Mutating a nanobody against a leucine-rich repeat protein from Maleae

The site on this target, a leucine-rich repeat-containing N-terminal plant-type domain-containing protein from Maleae, poses a problem of mixed chemistry. Its strands present aromatic and aliphatic side chains interleaved with asparagines, a lysine and an aspartate, and the adjoining loops are mostly polar. A binder has to cover the nonpolar patches while replacing the hydrogen bonds that the polar groups would otherwise make with water. All structures and binding outcomes here are computed predictions, and none comes from an assay.

Target sequence: MTTRLDAAILPRNETDRLALLDFKDRITQDPLNVMSSWNDSTDFCSWVGVTCNPSTKKVSILKLNSRELAGSIPASIGNLTYLTAINLTNNDFHGEIPQEIGRLRSLQYLNLSGNSFRGKLPANISHCMELSVLDVSSNELIGSIPNEFSSLLKLTYLWLARNNLTGSIPKWI

Starting binder, a 115-residue nanobody (VHH): QVQLVESGGALVQPGGSLRLSCAASGFEDDPPLFRWYRQAPGKEREWVAGMYTRDGSTSYEDSVKGRFTISRDDARNTVYLQMNSLKPEDTAVYYCNVFGEIDYWGQGTQVTVSS

Residues are numbered sequentially along each chain, not by an antibody scheme. In the starting model, the binder's CDR1 hydrogen-bonds to target Asn65 through Glu28 and Asp29, and sets Pro32 against Tyr109, Val133 and Tyr157. From CDR2, Tyr52 reaches the backbone of target Thr156 and Arg54 pairs with Asp135. From CDR3, Phe99 covers target Ser132 and Val133, Glu101 pairs with Lys63, and Ile102 meets Ile61. Each mutant is built on and compared with the reference, the best design so far, which is initially this one.

Mutant 1. The CDR1 and CDR3 mutations P32V/E101Q in the binder are predicted to leave binding about as it is. Val32 has no persistent contact where proline met target Tyr109, Val133 and Tyr157. Neutral Gln101 still lies against target Lys63 but gives up the salt bridge and the hydrogen bond to Asn87. The binder shifts, losing the Phe99 contacts, while its Glu28 takes over the pairing with Lys63 and its Asp30 and Pro31 backbone find hydrogen bonds. These new contacts may offset the losses. The reference stays.

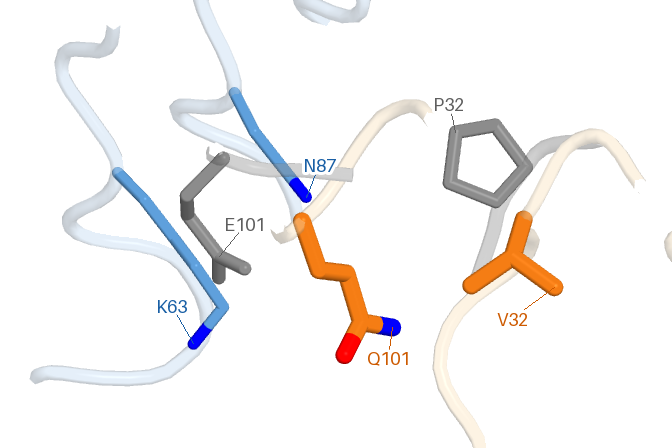
P32V/E101Q near target Lys63 and Asn87, with the old binder laid onto the new pose, old side chains in gray, new ones in orange and target residues in blue. Here and below, any dashes link polar atoms that lie close in one sampled model; some don't hold up in repeat predictions, and the text doesn't count them.

Mutant 2. In the CDR2 mutant Y52F/R54K, the modelled bond with the target is about as strong as in the reference. Without a hydroxyl, Phe52 drops the hydrogen bond to the target's Thr156 backbone and rests against Tyr157. Lys54 keeps the salt bridge to target Asp135 and the contact with Trp159, but not arginine's hydrogen bonds to Ser137 and Tyr157. The retained charge may be what matters, though new polar contacts from binder Glu28 and Asp29 could also compensate. Neither mutation is kept.

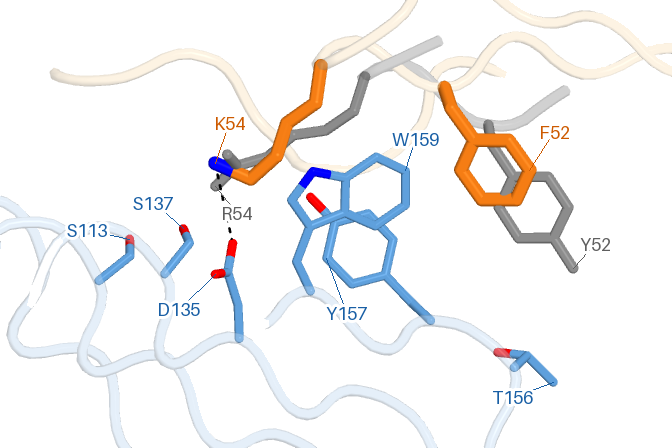
Y52F/R54K beside target Asp135, Ser137, Thr156, Tyr157 and Trp159.

Mutant 3. Binding-wise, L33V/Y52V/R54Y, spanning CDR1 and CDR2, is predicted to be impaired. No reliable pose emerges, so only the old contacts can be read. Leu33 only grazes target Thr156, Tyr52 bonds to that residue's backbone, and Arg54 pairs with Asp135. Valine cannot make the side-chain hydrogen bond and tyrosine cannot supply the positive charge, but with all three changed together the cause stays open. The starting design remains the reference.

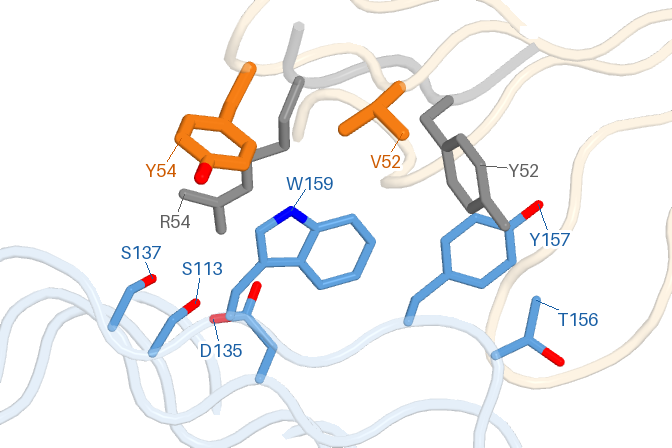
Y52V and R54Y with target Asp135, Thr156, Tyr157 and Trp159.

Mutant 4. E28D/D29E/G100A, in the binder's CDR1 and CDR3, is predicted to strengthen binding to the target. Both acids previously hydrogen-bonded to target Asn65. Now the shorter Asp28 forms a salt bridge with Lys63, and the longer Glu29 reaches Asn87 and Thr89 as well as Asn65. Ala100, like the glycine before it, only brushes target Tyr109, and binder Leu33 gains a contact with Tyr157. Exchanging the lengths of the acids plausibly fits them better to this polar patch, although no mutation is isolated. This mutant becomes the reference.

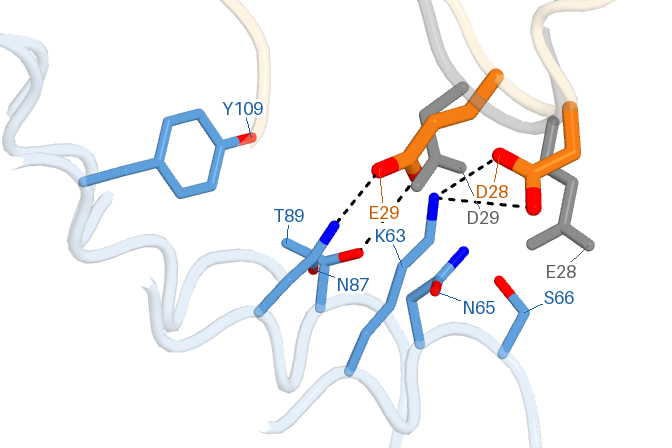
E28D and D29E facing target Lys63, Asn65, Asn87 and Thr89.

Mutant 5. In the CDR1 mutant P32V, the predicted bond with the target is far weaker than in the reference. Pro32 sits against target Tyr109, Val133 and Tyr157, and with valine the binder cannot be placed with confidence. Proline both restrains the loop and offers a compact ring to the tyrosines, so either role could be missed. Mutant 1 carries the same valine without a net penalty, which suggests that its cost depends on the surrounding residues. The reference keeps proline.

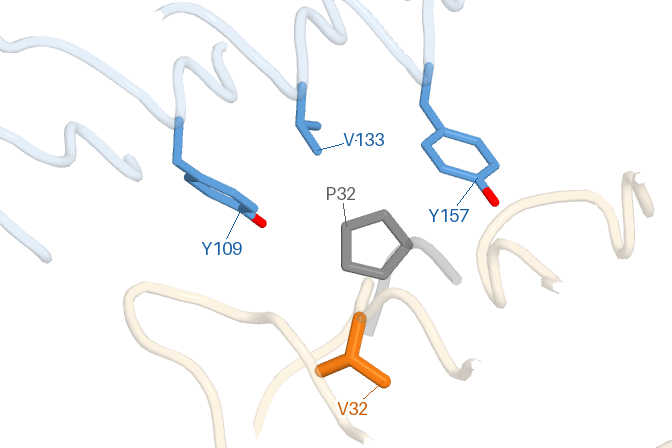
P32V with target Tyr109, Val133 and Tyr157.

Mutant 6. Binding-wise, the CDR3 mutant E101D is predicted to be severely impaired. Glu101 lies along target Ile61, Ala85 and Tyr109, with its carboxylate engaging Lys63 and Asn87. Aspartate has the same charge but is a methylene shorter, and it yields no trustworthy pose. Reach probably matters here, since glutamine, which keeps the length, is tolerated in the shifted pose of mutant 1. Glu101 stays.

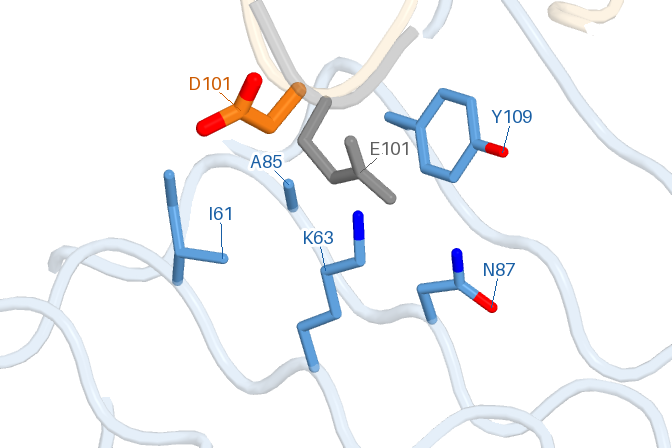
E101D laid onto the earlier design's pose, near target Ile61, Lys63, Ala85, Asn87 and Tyr109.

Mutant 7. P32A/E101K/I102V, in the binder's CDR1 and CDR3, is expected to weaken binding greatly. The model settles on no clear arrangement. Alanine offers less surface than Pro32 to the target's tyrosines, and Lys101 would bring a positive charge to the place where glutamate pairs with target Lys63. Ile102 makes only marginal contact with target Ile61 in the reference. Charge repulsion is a reasonable suspect but is not tested separately, and the mutant is dropped.

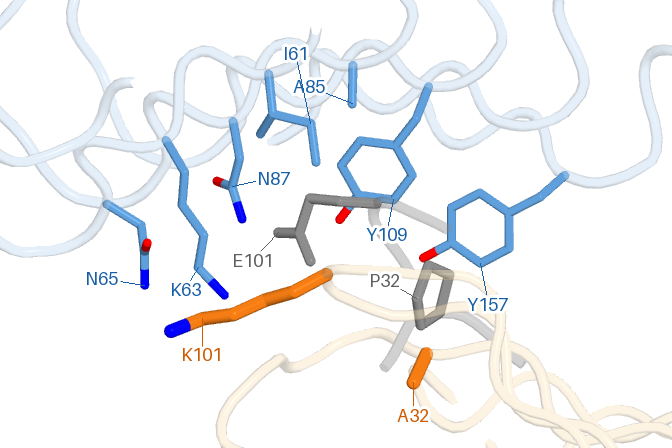
P32A and E101K laid onto the earlier design's pose, with target Lys63, Asn87, Tyr109 and Tyr157.

Mutant 8. In P32R/Y52F, which alters CDR1 and CDR2, the computed bond with the target is much weaker than in the reference. Its placement is uncertain. A long, charged arginine replaces the proline nestled among target Tyr109, Val133 and Tyr157, and Phe52 lacks the hydroxyl that reaches the Thr156 backbone. Since mutant 2 accommodates Phe52, suspicion leans toward Arg32, though the backgrounds differ. The reference is unchanged.

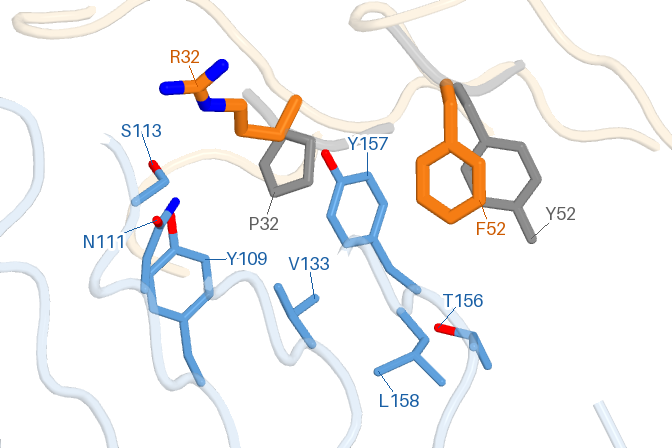
P32R/Y52F laid onto the earlier design's pose, among target Tyr109, Val133, Thr156 and Tyr157.

Mutant 9. Binding-wise, the CDR2 mutant Y52F/R54Y/D55R is predicted to be heavily impaired. In the reference, Arg54 pairs with target Asp135 and hydrogen-bonds to Ser113, Ser137 and Tyr157, while Asp55 leans on Trp159. The mutant removes that guanidinium group and the Tyr52 hydroxyl, and no dependable pose results. An arginine placed one position along does not appear to stand in for Arg54. Nothing is carried forward.

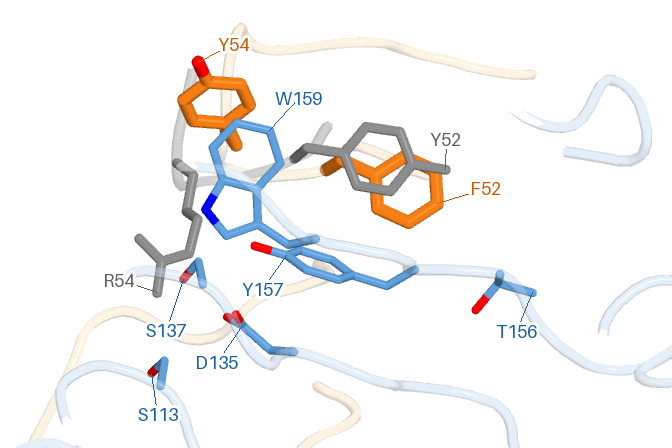
Y52F and R54Y beside target Ser113, Asp135, Ser137, Thr156, Tyr157 and Trp159.

Mutant 10. The CDR1 mutation L33V in the binder leaves predicted binding essentially as it is. Leu33 touches target Tyr157, whereas the shorter valine makes no lasting contact. This contact therefore seems to contribute little, and L33V looks an unlikely cause of the decline in mutant 3. The reference keeps leucine.

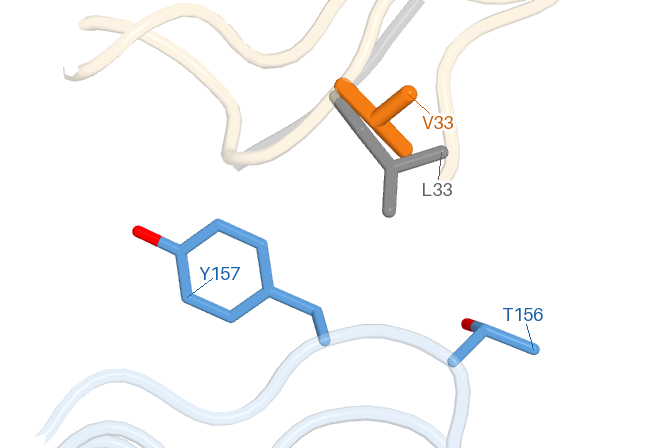
L33V next to target Thr156 and Tyr157.

Mutant 11. In the CDR2 mutant R54Y, the modelled bond with the target is weaker than in the reference. This isolates a mutation shared by mutants 3 and 9, and again the pose is unresolved. Tyrosine could in principle stack against target Trp159, but it cannot form a salt bridge with Asp135 or reproduce arginine's fan of hydrogen bonds. Together with the tolerance of lysine in mutant 2, this suggests a preference for a flexible cation. Arg54 stays.

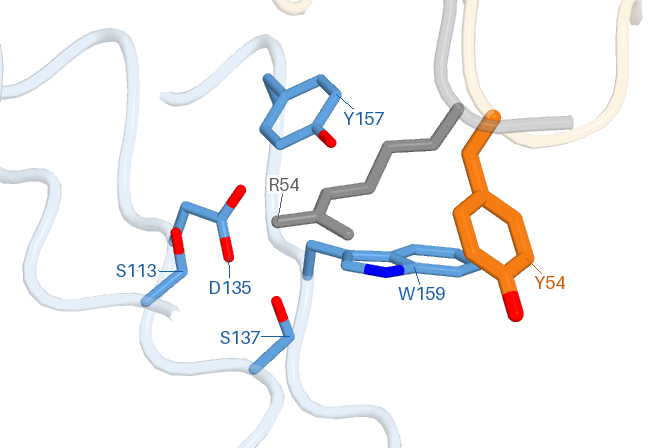
R54Y with target Ser113, Asp135, Ser137, Tyr157 and Trp159.

Mutant 12. Binding-wise, P32V/F99R, in CDR1 and CDR3, is predicted to be improved. Val32 retains only target Tyr157 among proline's partners. Arg99 exchanges phenylalanine's packing against target Ser132 and Val133 for hydrogen bonds to Gln108 and Ser132. This design differs from mutant 5 only by F99R, so arginine accounts for the recovery when position 32 is valine, perhaps because it suits these polar loop residues better than a phenyl ring does. Whether valine itself helps is unknown. Both mutations enter the reference.

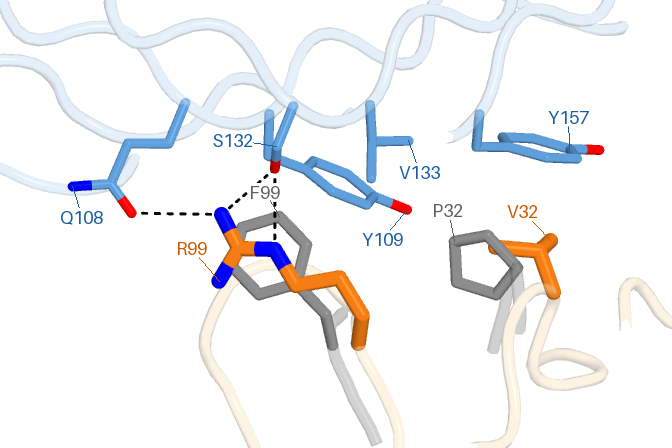
P32V/F99R against target Gln108, Tyr109, Ser132, Val133 and Tyr157.

Mutant 13. D28E/Y52T/R99G, touching all three CDRs of the binder, is predicted to weaken binding sharply. Glu28 does not maintain aspartate's salt bridge to target Lys63. Thr52 still meets Tyr157 but loses Thr156, and Gly99 has no side chain to offer Gln108 or Ser132. Binder Glu29 also lets go of target Asn87. New hydrogen bonds from binder Arg35 to Ser132 and Thr156 apparently cannot make up for losses spread so widely. Mutant 12 remains the reference.

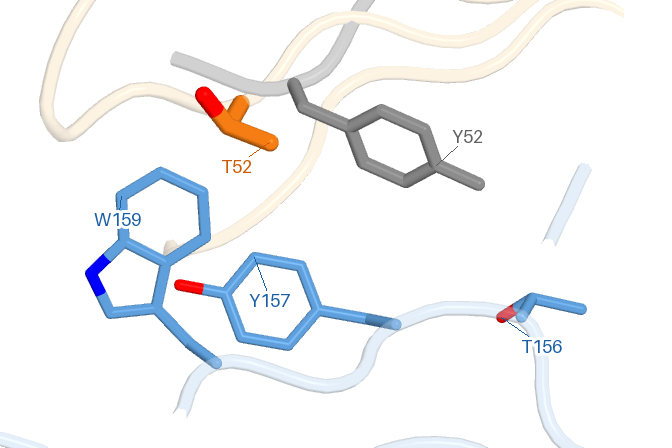
Y52T near target Thr156, Tyr157 and Trp159.

Mutant 14. In the CDR1 mutant F34M, the predicted bond with the target is far stronger than in the reference. Neither phenylalanine nor methionine makes a sustained contact with the target, so direct contacts do not explain the gain. Elsewhere, binder Glu29 acquires a salt bridge to target Lys63, packs against Asn65 and regains its hydrogen bond to Thr89, while Arg99 releases Gln108 and Glu101 leaves Ile61. The flexible methionine may let CDR1 settle differently. This mutant is the new reference.

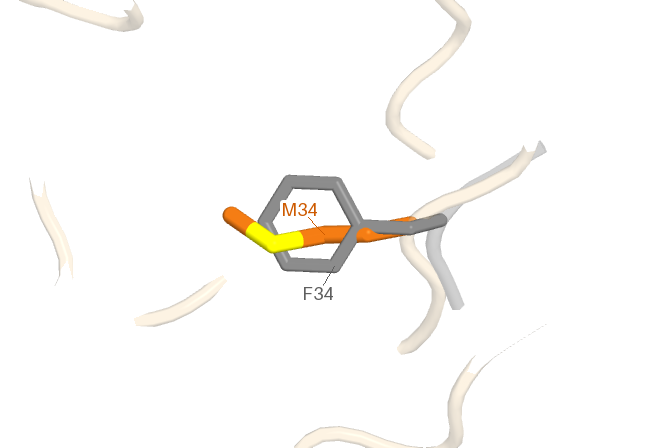
F34M, with no target residue close enough to be drawn.

Mutant 15. Binding-wise, R54V/R99F/E101F, in CDR2 and CDR3, is expected to be greatly impaired. Val54 holds none of arginine's partners. Phe99 lies against target Gln108 and Tyr109 instead of bonding to Ser132. Phe101 covers Ile61, Ala85 and Tyr109 and makes a backbone hydrogen bond to Thr84, but abandons Lys63 and Asn87. The pose moves, and the binder also loses the Asp28 salt bridge and Glu29's hold on Asn65. The new contacts seem a poor exchange for the polar network, and the reference stands.

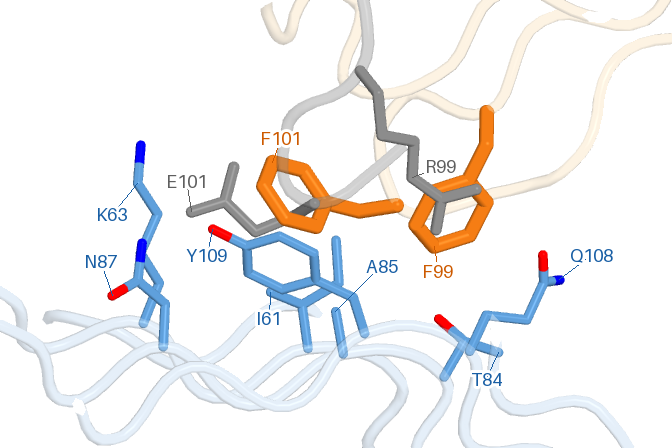
R99F and E101F with target Ile61, Lys63, Thr84, Ala85, Asn87, Gln108 and Tyr109.

Mutant 16. E29D/R99L, in the binder's CDR1 and CDR3, is predicted to weaken binding by a large margin. No convincing pose is found. Aspartate may be too short to span target Lys63, Asn65, Asn87 and Thr89 as Glu29 does. Leucine could suit Val133 but cannot make the Arg99 side chain's hydrogen bond to Ser132. Either change may be responsible, and neither is kept.

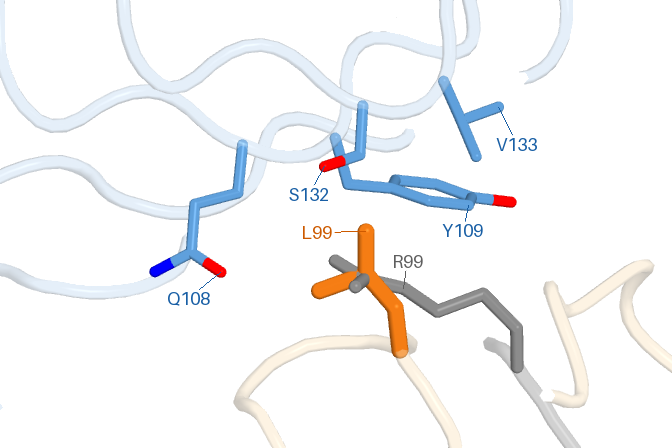
R99L beside target Gln108, Tyr109, Ser132 and Val133.

The best design overall is mutant 14, which carries E28D/D29E/P32V/F34M/F99R/G100A. Its modelled interface is confident, and its predicted binding is far better than that of the start.

Final binder sequence: QVQLVESGGALVQPGGSLRLSCAASGFDEDPVLMRWYRQAPGKEREWVAGMYTRDGSTSYEDSVKGRFTISRDDARNTVYLQMNSLKPEDTAVYYCNVRAEIDYWGQGTQVTVSS

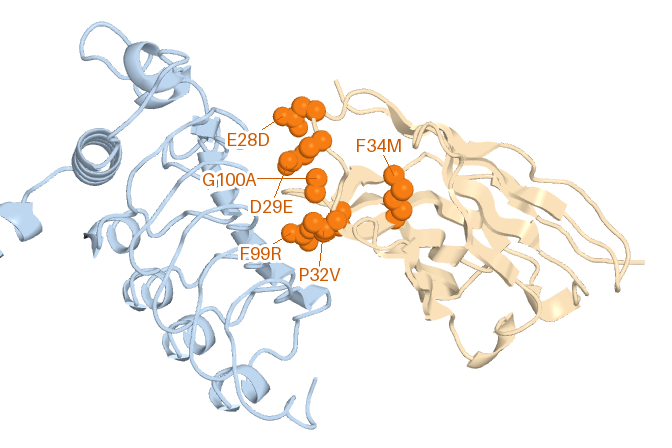
The whole final complex, with the target in pale blue, the binder in pale orange and the side chains that differ from the start as orange spheres.

The predictions favor a binder that answers the target's charges at both ends of the site and covers the aromatic surface between them. Around target Lys63, Asn65 and Asn87, they favor acids of particular lengths: Asp28 and Glu29, supported as a pair, and Glu101. At target Asp135 they favor a cation at binder position 54, with arginine also bonding to Ser113, Ser137 and Tyr157.

In between, compact Val32 meets target Tyr109, Val133 and Tyr157 in the final model, and Tyr52 lies against Tyr157 and Trp159. With valine at 32, the predictions prefer Arg99, which bonds to target Ser132 and rests on Val133. They also favor methionine at 34, apparently for indirect reasons, while position 33 accepts leucine or valine.

The clearest things to avoid are shortening Glu101, putting tyrosine at 54, and introducing Val32 without regard to the rest of the interface. The combined mutants also argue, less directly, against a positive charge at 32 or 101 and against trading the charged contacts for hydrophobic bulk.